Exploring an antibody interface with a 2Fe-2S ferredoxin domain

The surface this antibody Fv covers combines neighboring strands, a short helical stretch and nearby loops, with hydrophobic side chains lying among acidic residues and histidines. It belongs to a 2Fe-2S ferredoxin-type domain-containing protein from Gammaproteobacteria.

Target sequence: MPQLNCIDPREQAIEVTFNPGETILQATHRAGVDGILAECGGGCSCATCHVILDHTWDGTLVGPSTQELDMLSFAVDPTPHSRLACQVELSDKHDGLSLSVAKRQY

Starting antibody: VH: QVQLVQSGAEVKKPGSSVKVSCKASGGTSKFYYIHWVRQAPGQGLEWIGRIFPYTGNINYNQKFKGRATITADKSTSTAYMELSSLRSEDTAVYYCARDEVFSDTGFDYWGQGTLVTVSS VL: QIQLTQSPSSLSASVGDRVTITCSASSSVSYIYWYQQKPGKAPKAWIYYTSNLESGVPSRFSGSGSGTDYTLTISSLQPEDFATYYCQQDFYYPDTFGGGTKVEIK

In silico complex, binder last:
């Protein structure tokens, strides 16, 4: 099973198993990863599922849409590698991807 | 201040192995790769691979897969690169370099380099 | 893997000259990095994410580009700028470096 390496707001590393086709939000929610609020339920209408991805994996990802970029402008301390967890779809090529949950979502 | 200190120069015979160490100190970041890059005399830079010590994740340049072994000891903040089946063309300065995983600073700190000379 | 071709491989210029170094990628990447290396020394991070100067880098340096074509420019060459400059990408696995551009002062 492919896995993410998630670093939660308390800097604990958690291996999260995912199914290809899931979003980061779906996999991390199922695993009980702390600190991803997702107040809109994953609809890309809030900025409370903010994660920062390993910058070396950018070439494996579909980049953010304009809608995602607009919502990220409201996230706390966004970076060029910030994403909304609900908007990142995972595939087998993402096995081993590391991410950090944003320290604060609001 | 972040500092990467590498082990000393080595002279090796063809067919043997070398293991270079890289001790990281200073700074506040826990989330960085240690990369290994080599430079043959008068030549450019060649990426060997990297390790994310916090998770143990390792990636190799295909050219070195099977000969290079990258490891880390998190308790001593030390990364290692071992290169086996040495040949004369492996003579190079071997560098370790730090790369923040969740940031865009590039390879922001480099070790001083370790000269490995392979000669019969 | 991504081939990075730097041009020129070496150049000689006078103090005060404008110097431009190019880095061409074999496929489109979203950003690149530049390193400065002086003889007998380790490389130093110089420009990150295409155009951002590392701390301590003089403002006469600039980086630009997108897609497959990137440049490093020195607006007024100084004696301390004598070095070899390398571009690097990590957008696609594996990391690759350009072949270097040696800048010599006449």
């Amino acid at each position: 099973m492919p896995q993410l390496n998630c670093i939660d707001p308390r800097e604990q590393a958690i291996e999260v198993t995912f199914n290809p086709g899931e979003t980061i939000l779906q996999a991390t929610h199922r695993a009980g990863v702390d600190g991803i609020l997702a107040e809109c339920g994953g609809g890309c209408s809030c900025a409370t599922c903010h994660v920062i991805l390993d910058h070396t994996w950018d070439g494996t990802l579909v980049g953010p849409s304009t809608q995602e970029l607009d919502m990220l402008s409201f996230a706390v301390d966004p970076t060029p590698h910030s994403r909304l967890a609900c908007q990142v779809e995972l595939s087998d090529k993402h096995d081993g991807l590391s991410l950090s949950v944003a320290k604060r979502q609001y | 201040q972040v500092q990467l200190v590498q082990s000393g120069a080595e002279v090796k015979k063809p067919g043997s192995s070398v293991k270079v160490s890289c001790k990281a100190s200073g700074g506040t970041s826990k989330f960085y790769y240690i990369h290994w890059v080599r430079q043959a005399p008068g030549q450019g830079l060649e990426w060997i691979g990297r390790i994310f010590p916090y998770t143990g994740n390792i990636n190799y340049n295909q050219k070195f897969k099977g000969r290079a072994t990258i490891t880390a000891d998190k308790s001593t903040s030390t990364a290692y690169m071992e290169l086996s089946s040495l040949r004369s063309e492996d003579t190079a300065v071997y560098y370790c370099a730090r790369d923040e995983v969740f940031s865009d600073t590039g390879f922001d700190y480099w070790g001083q380099g370790t000269l490995v000379t392979v000669s019969s | 893997q991504i081939q990075l071709t730097q041009s020129p491989s070496s150049l000689s210029a006078s103090v005060g000259d404008r110097v431009t170094i190019t880095c061409s990628a074999s496929s489109s990447v979203s950003y690149i990095y530049w390193y400065q290396q002086k003889p007998g020394k380790a490389p130093k991070a110089w420009i990150y994410y295409t155009s951002n100067l590392e701390s301590g880098v003089p403002s006469r340096f600039s980086g630009s580009g997108s897609g497959t074509d990137y440049t490093l420019t020195i607006s007024s060459l100084q004696p301390e700028d004598f070095a070899t400059y390398y571009c690097q990408q990590d957008f696609y696995y594996p990391d690759t470096f350009g072949g270097g551009t040696k800048v010599e002062i006449k």

All structures and binding effects described here are predicted by computer, and none is measured in a laboratory. Antibody residues carry the label VH or VL, and residues without either label belong to the target. Numbering runs sequentially along each chain and follows no antibody scheme. Each candidate is built from and compared with the parent sequence, meaning the best design so far.

Q: What does VH N57T, in CDR-H2, do?

A: Computed binding goes up. VH Asn57 only grazes the target's Asn5 and Gly96, whereas threonine hydrogen-bonds to the strand residue Asn5. Its compact, branched side chain may hold a polar group in a better position for that partner. The mutation joins the parent sequence.

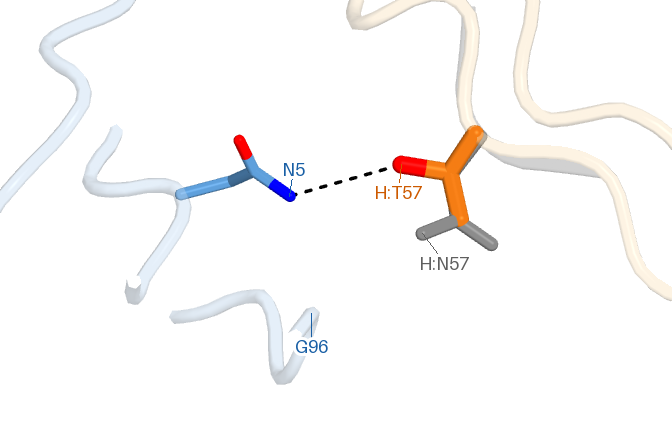
VH N57T is shown with the old side chain in gray, the new one in orange, and target residues Asn5 and Gly96 in blue. These views use one predicted model apiece and draw its polar contacts as dashes; only those that persist from model to model count as bonds in the text.

Q: How does VH V101I, in CDR-H3, fare?

A: It underperforms in silico. Like valine, isoleucine rests against Asp54 and forms a backbone-to-backbone hydrogen bond with His55, so the contacts do not explain the drop. Valine stays.

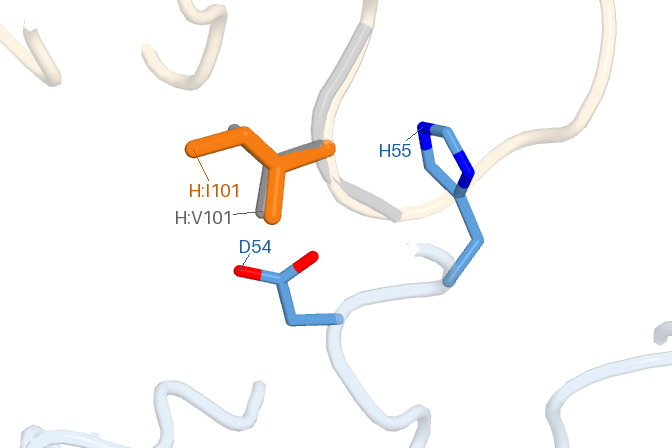
VH V101I appears beside target residues Asp54 and His55.

Q: What about leucine at the same position, VH V101L?

A: The calculation strongly disfavors it. Leucine lies against Ser98, giving up valine's contacts with Asp54 and His55. VH Tyr33 also trades Asp54 for Ser98, and VH Lys30 loses its salt bridge to Glu11. New contacts from VH Phe52 and VH Thr55 to Asn5 do not compensate. Together with the isoleucine result, this suggests that the position suits the smaller valine, which is kept.

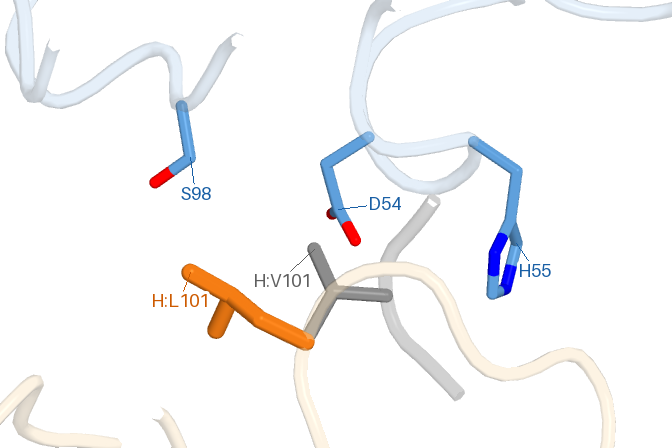
VH V101L is drawn with target residues Asp54, His55 and Ser98.

Q: What happens with VL F91R, in CDR-L3?

A: Computed binding falls sharply. VL Phe91 covers Asp58 and Gly59 in the helical stretch and shares a backbone hydrogen bond with Gly59. Arginine stays against Asp58 and adds a salt bridge, but lets go of Gly59, while packing against Thr56 passes from VH Tyr33 to VL Asp90. A charge pair seems a poor substitute for the ring's fit here, and phenylalanine remains.

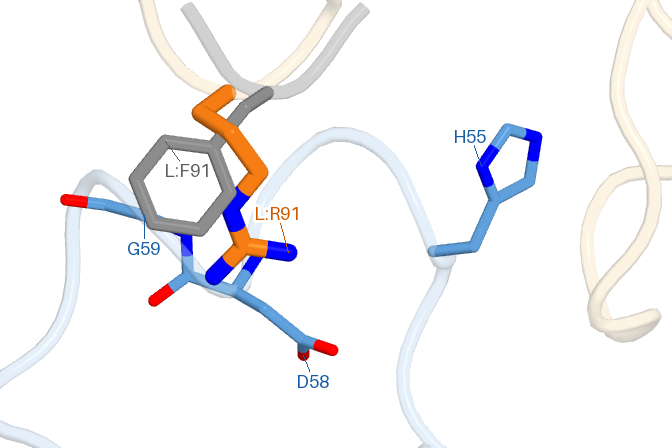
VL F91R is shown with target residues His55, Asp58 and Gly59.

Q: What comes of combining VL S30G and VL Y31R, in CDR-L1, with VL Y93P, in CDR-L3?

A: This candidate outperforms the parent sequence in silico. VL Tyr31 hydrogen-bonds to Asp58 and the His55 backbone, and leans on His81. Arginine leaves His81 but keeps the His55 bond, and lies against Asp58 in a salt bridge. The backbones of VH Val101 and VH Ser103 gain hydrogen bonds to His55, while VH Tyr33 loses its packing against Thr56.

VL position 30 makes no lasting contact before or after, and VL Pro93 merely brushes Thr56, where the tyrosine had no stable partner. Matching the charge of Asp58 is a plausible source of the gain, but no candidate separates these mutations. All three are carried forward.

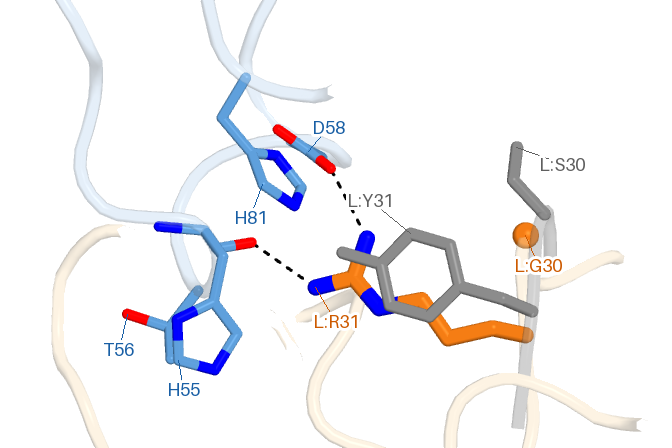
VL Y31R and VL S30G appear with target residues His55, Thr56, Asp58 and His81.

Q: How does the model respond to VH Y54N, in CDR-H2?

A: Computed binding is about the same. VH Tyr54 lies across Ile7, Glu11 and Ala13 and hydrogen-bonds to the Glu11 backbone, whereas asparagine scarcely reaches Ala13. VH Asp99 and VH Glu100 also lose bonds to His55. New contacts may offset this, as VH Tyr33 engages Ser98 and both VH Phe52 and VH Thr55 engage Asn5. The parent sequence is unchanged.

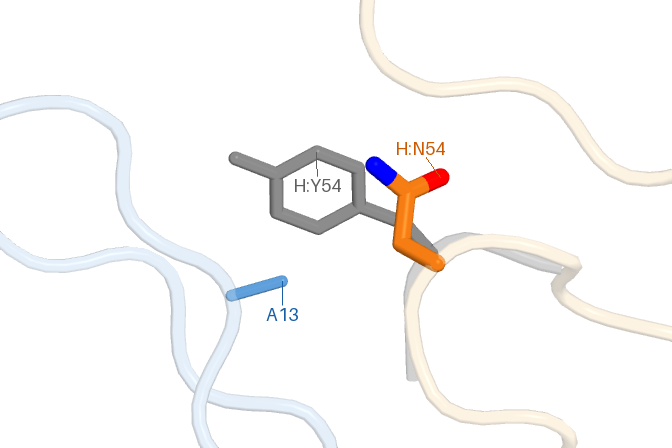
VH Y54N is shown near target residue Ala13, with the old binder superimposed on the new pose.

Q: What is the effect of VH F102Y, in CDR-H3?

A: By the model, it is much less likely to bind. VH Phe102 nestles among Ile7, Ile52, Leu53, Asp54, Ser98, Leu99 and Ser100. Tyrosine retains most of that packing and hydrogen-bonds to Ser98 and the Leu99 backbone, but no longer rests against Ile7. Accommodating the hydroxyl may spoil the ring's seat on this partly hydrophobic patch. Phenylalanine stays.

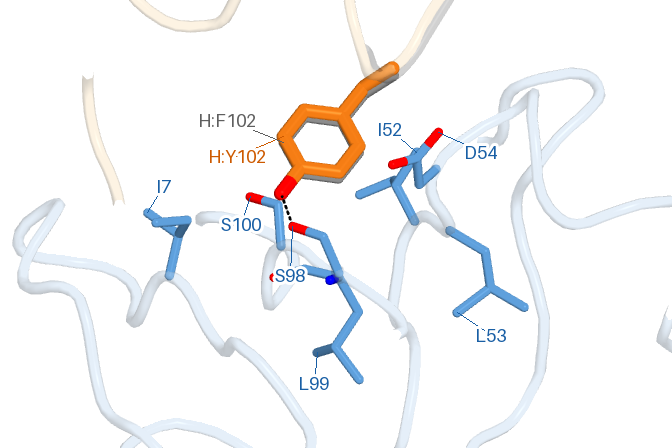
VH F102Y is drawn among target residues including Ile7, Ile52, Ser98 and Leu99.

Q: And glutamine there, VH F102Q?

A: It comes out roughly level in silico. The ring's packing disappears, and glutamine instead hydrogen-bonds to the Ile52 backbone while its own backbone bonds to Asp54. The antibody shifts on the target: VH Lys30 swaps its Glu11 salt bridge for a bond to that residue's backbone, VH Phe31 reaches Ala13, and VH Tyr33 moves from Asp54 to Ser98. This different arrangement may make up for the missing ring, but it is not adopted.

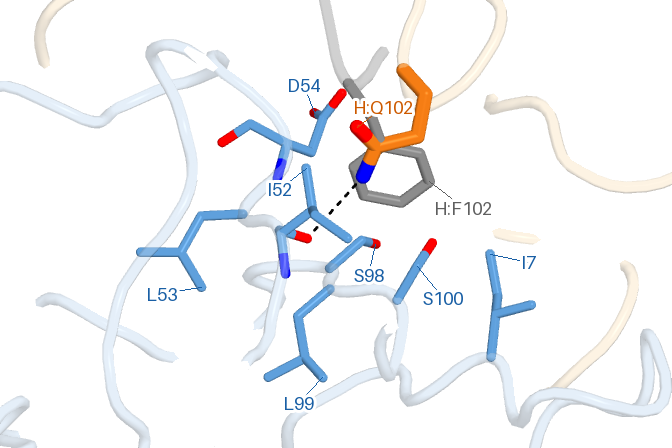
VH F102Q appears with target residues including Ile52, Asp54 and Ser98.

Q: Where does VH F102T land?

A: Far below the parent sequence in computed binding. The model finds no reliable placement for this antibody, so its contacts cannot be described. Threonine may be too short either to cover the patch as phenylalanine does or to reach glutamine's backbone partner. It is set aside.

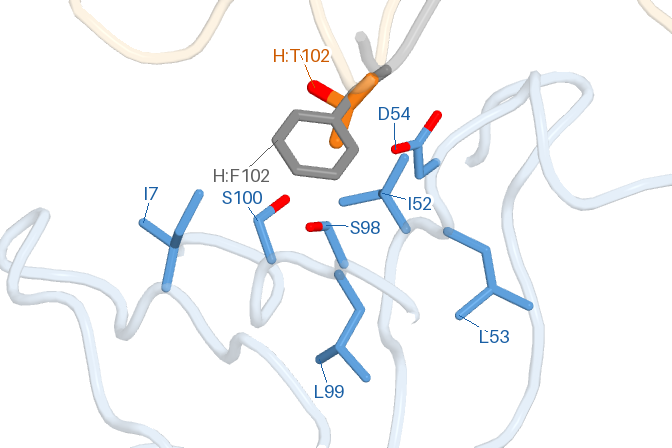
VH F102T is shown with target residues including Ile7, Ile52, Leu53 and Leu99.

Q: What does VH Y54F change?

A: The calculation shows no clear preference. Phenylalanine still lies against Ile7 and Glu11, but lacks tyrosine's Ala13 contact and its bond to the Glu11 backbone. As with asparagine, that bond appears dispensable. The parent sequence keeps tyrosine.

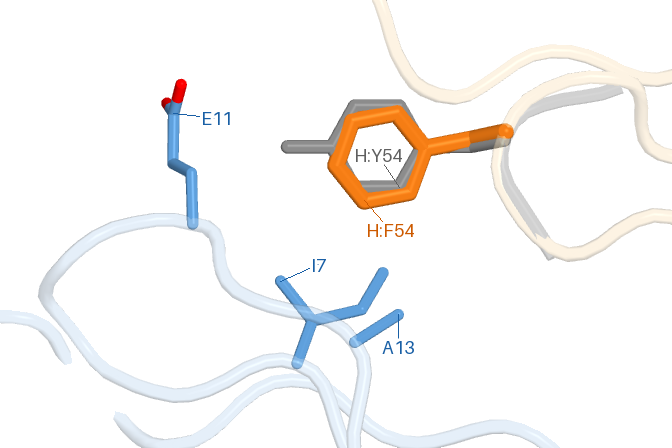
VH Y54F is drawn beside target residues Ile7, Glu11 and Ala13.

Q: How does VH D104M, in CDR-H3, compare?

A: Computed binding goes down. VH Asp104 touches and hydrogen-bonds to the loop residue His81, whereas methionine settles against Pro80. The bonds to His55 gained earlier by the VH Val101 and VH Ser103 backbones also disappear. A long, nonpolar side chain may fit poorly near these histidines, and the mutation is dropped.

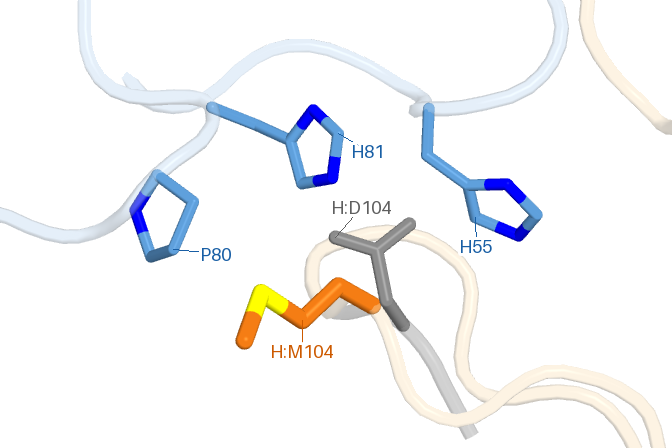
VH D104M appears with target residues His55, Pro80 and His81.

Q: And serine in that place, VH D104S?

A: Predicted binding holds about steady. Serine preserves the hydrogen bond to His81 without aspartate's packing, and VH Tyr54 loses touch with Ala13. The negative charge therefore seems unnecessary, though the parent sequence stays as it is.

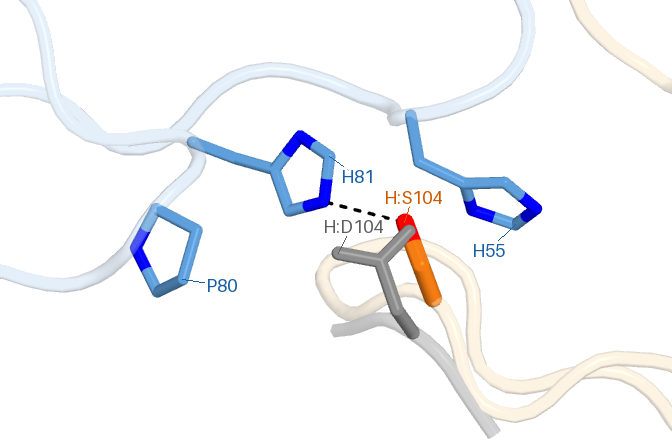
VH D104S is shown beside target residues His55, Pro80 and His81.

Q: What if VH F31Y, in CDR-H1, accompanies VH V101L and VH D104S?

A: The combination is disfavored by the calculation. VH Tyr31 keeps phenylalanine's contact with Ile7 and replaces its packing against Glu11 with a hydrogen bond. VH Leu101 this time retains Asp54 and the backbone-to-backbone bond with His55, though its additional His55 bond and that of VH Ser103 are lost. VH Ser104 engages His55 instead of His81, VL Arg31 adds a bond to His55, and VL Tyr49 takes up His81. Leucine is a suspect given its result alone, but the contributions cannot be separated here. None of these mutations is kept.

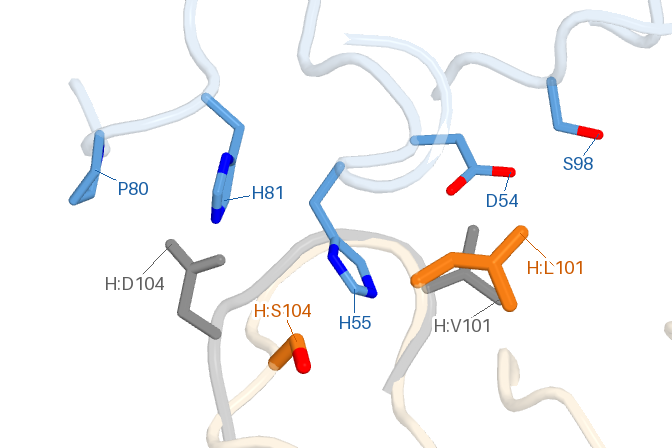
VH V101L and VH D104S are drawn with target residues Asp54, His55, Pro80, His81 and Ser98.

Q: What follows from VH R50G, in CDR-H2?

A: The candidate is about as likely to bind, by the model. VH Arg50 touches and hydrogen-bonds to Thr56, while glycine has no lasting contact. VH Lys30 also stops packing against Glu11, and VH Val101 and VH Ser103 lose backbone bonds to His55. The contacts do not reveal why these losses cost so little. Arginine is retained.

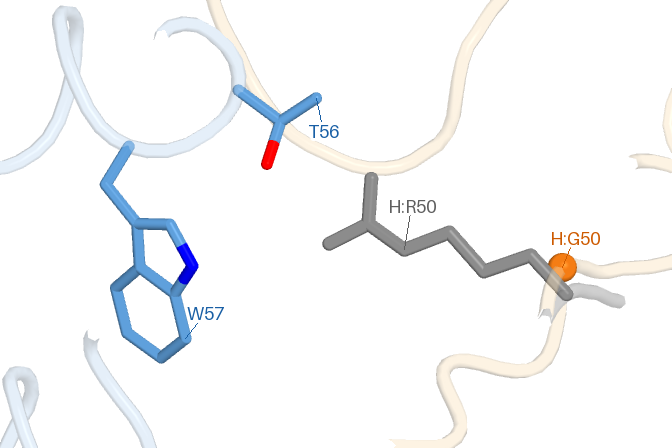
VH R50G appears near target residues Thr56 and Trp57.

Q: How does VH D104G fare?

A: It is favored by the calculation. Glycine gives up aspartate's hold on His81 and only skims that residue and His55. However, VL Tyr49 now hydrogen-bonds to both histidines, and VH Asp99 rests against His55, even as VH Val101, VH Ser103 and VL Asp90 lose bonds to it. With methionine worse and serine level, a reasonable inference is that removing the side chain gives neighbors room to engage. The mutation is carried forward.

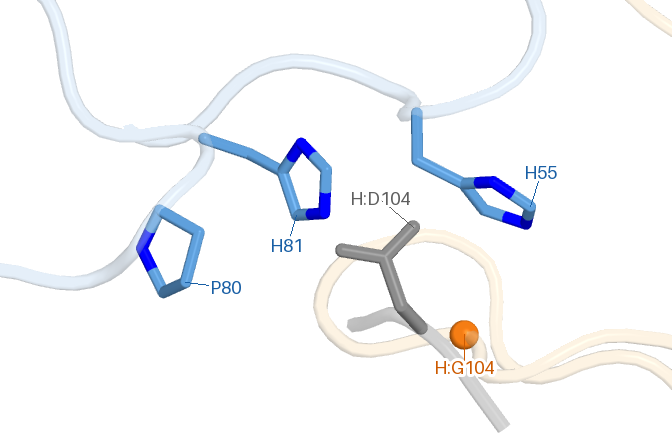
VH D104G is shown with target residues His55, Pro80 and His81.

Q: Which design is best overall?

A: The one carrying VH N57T and VH D104G with VL S30G, VL Y31R and VL Y93P. It far outperforms the starting antibody in silico, and its interface is predicted with confidence.

Final antibody: VH: QVQLVQSGAEVKKPGSSVKVSCKASGGTSKFYYIHWVRQAPGQGLEWIGRIFPYTGTINYNQKFKGRATITADKSTSTAYMELSSLRSEDTAVYYCARDEVFSGTGFDYWGQGTLVTVSS VL: QIQLTQSPSSLSASVGDRVTITCSASSSVGRIYWYQQKPGKAPKAWIYYTSNLESGVPSRFSGSGSGTDYTLTISSLQPEDFATYYCQQDFYPPDTFGGGTKVEIK

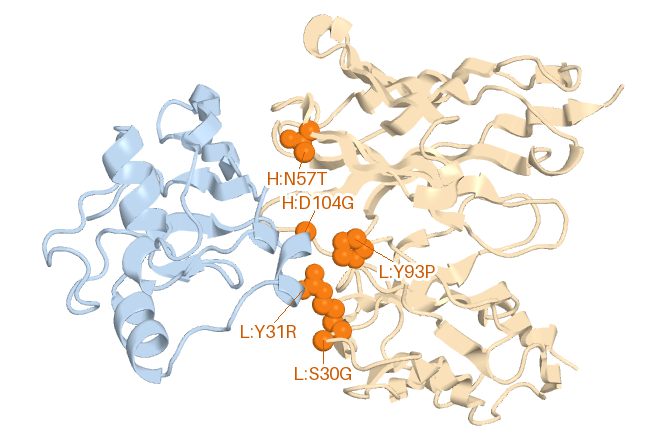
The whole final complex shows the target in pale blue and the antibody in pale orange, with side chains that differ from the start as orange spheres.

Q: What does this target want from a binder?

A: On the strands, the predictions favor phenylalanine at VH 102 for the patch around Ile7, Ile52 and Leu99, and threonine at VH 57 for Asn5. Around Asp54, His55 and His81, they favor a compact valine at VH 101 and glycine at VH 104, with VH Tyr33, VH Asp99, VL Tyr49 and the CDR-H3 backbone supplying hydrogen bonds. At Asp58 and Gly59, they favor an aromatic ring at VL 91, alongside arginine at VL 31, which is tested only with its companion mutations. VH 50 and VH 54 tolerate the replacements tried.

The predictions disfavor larger side chains at VH 101, tyrosine or threonine at VH 102, methionine at VH 104 and arginine at VL 91. On this surface, a new hydrogen bond or salt bridge does not reliably repay the modelled packing it displaces.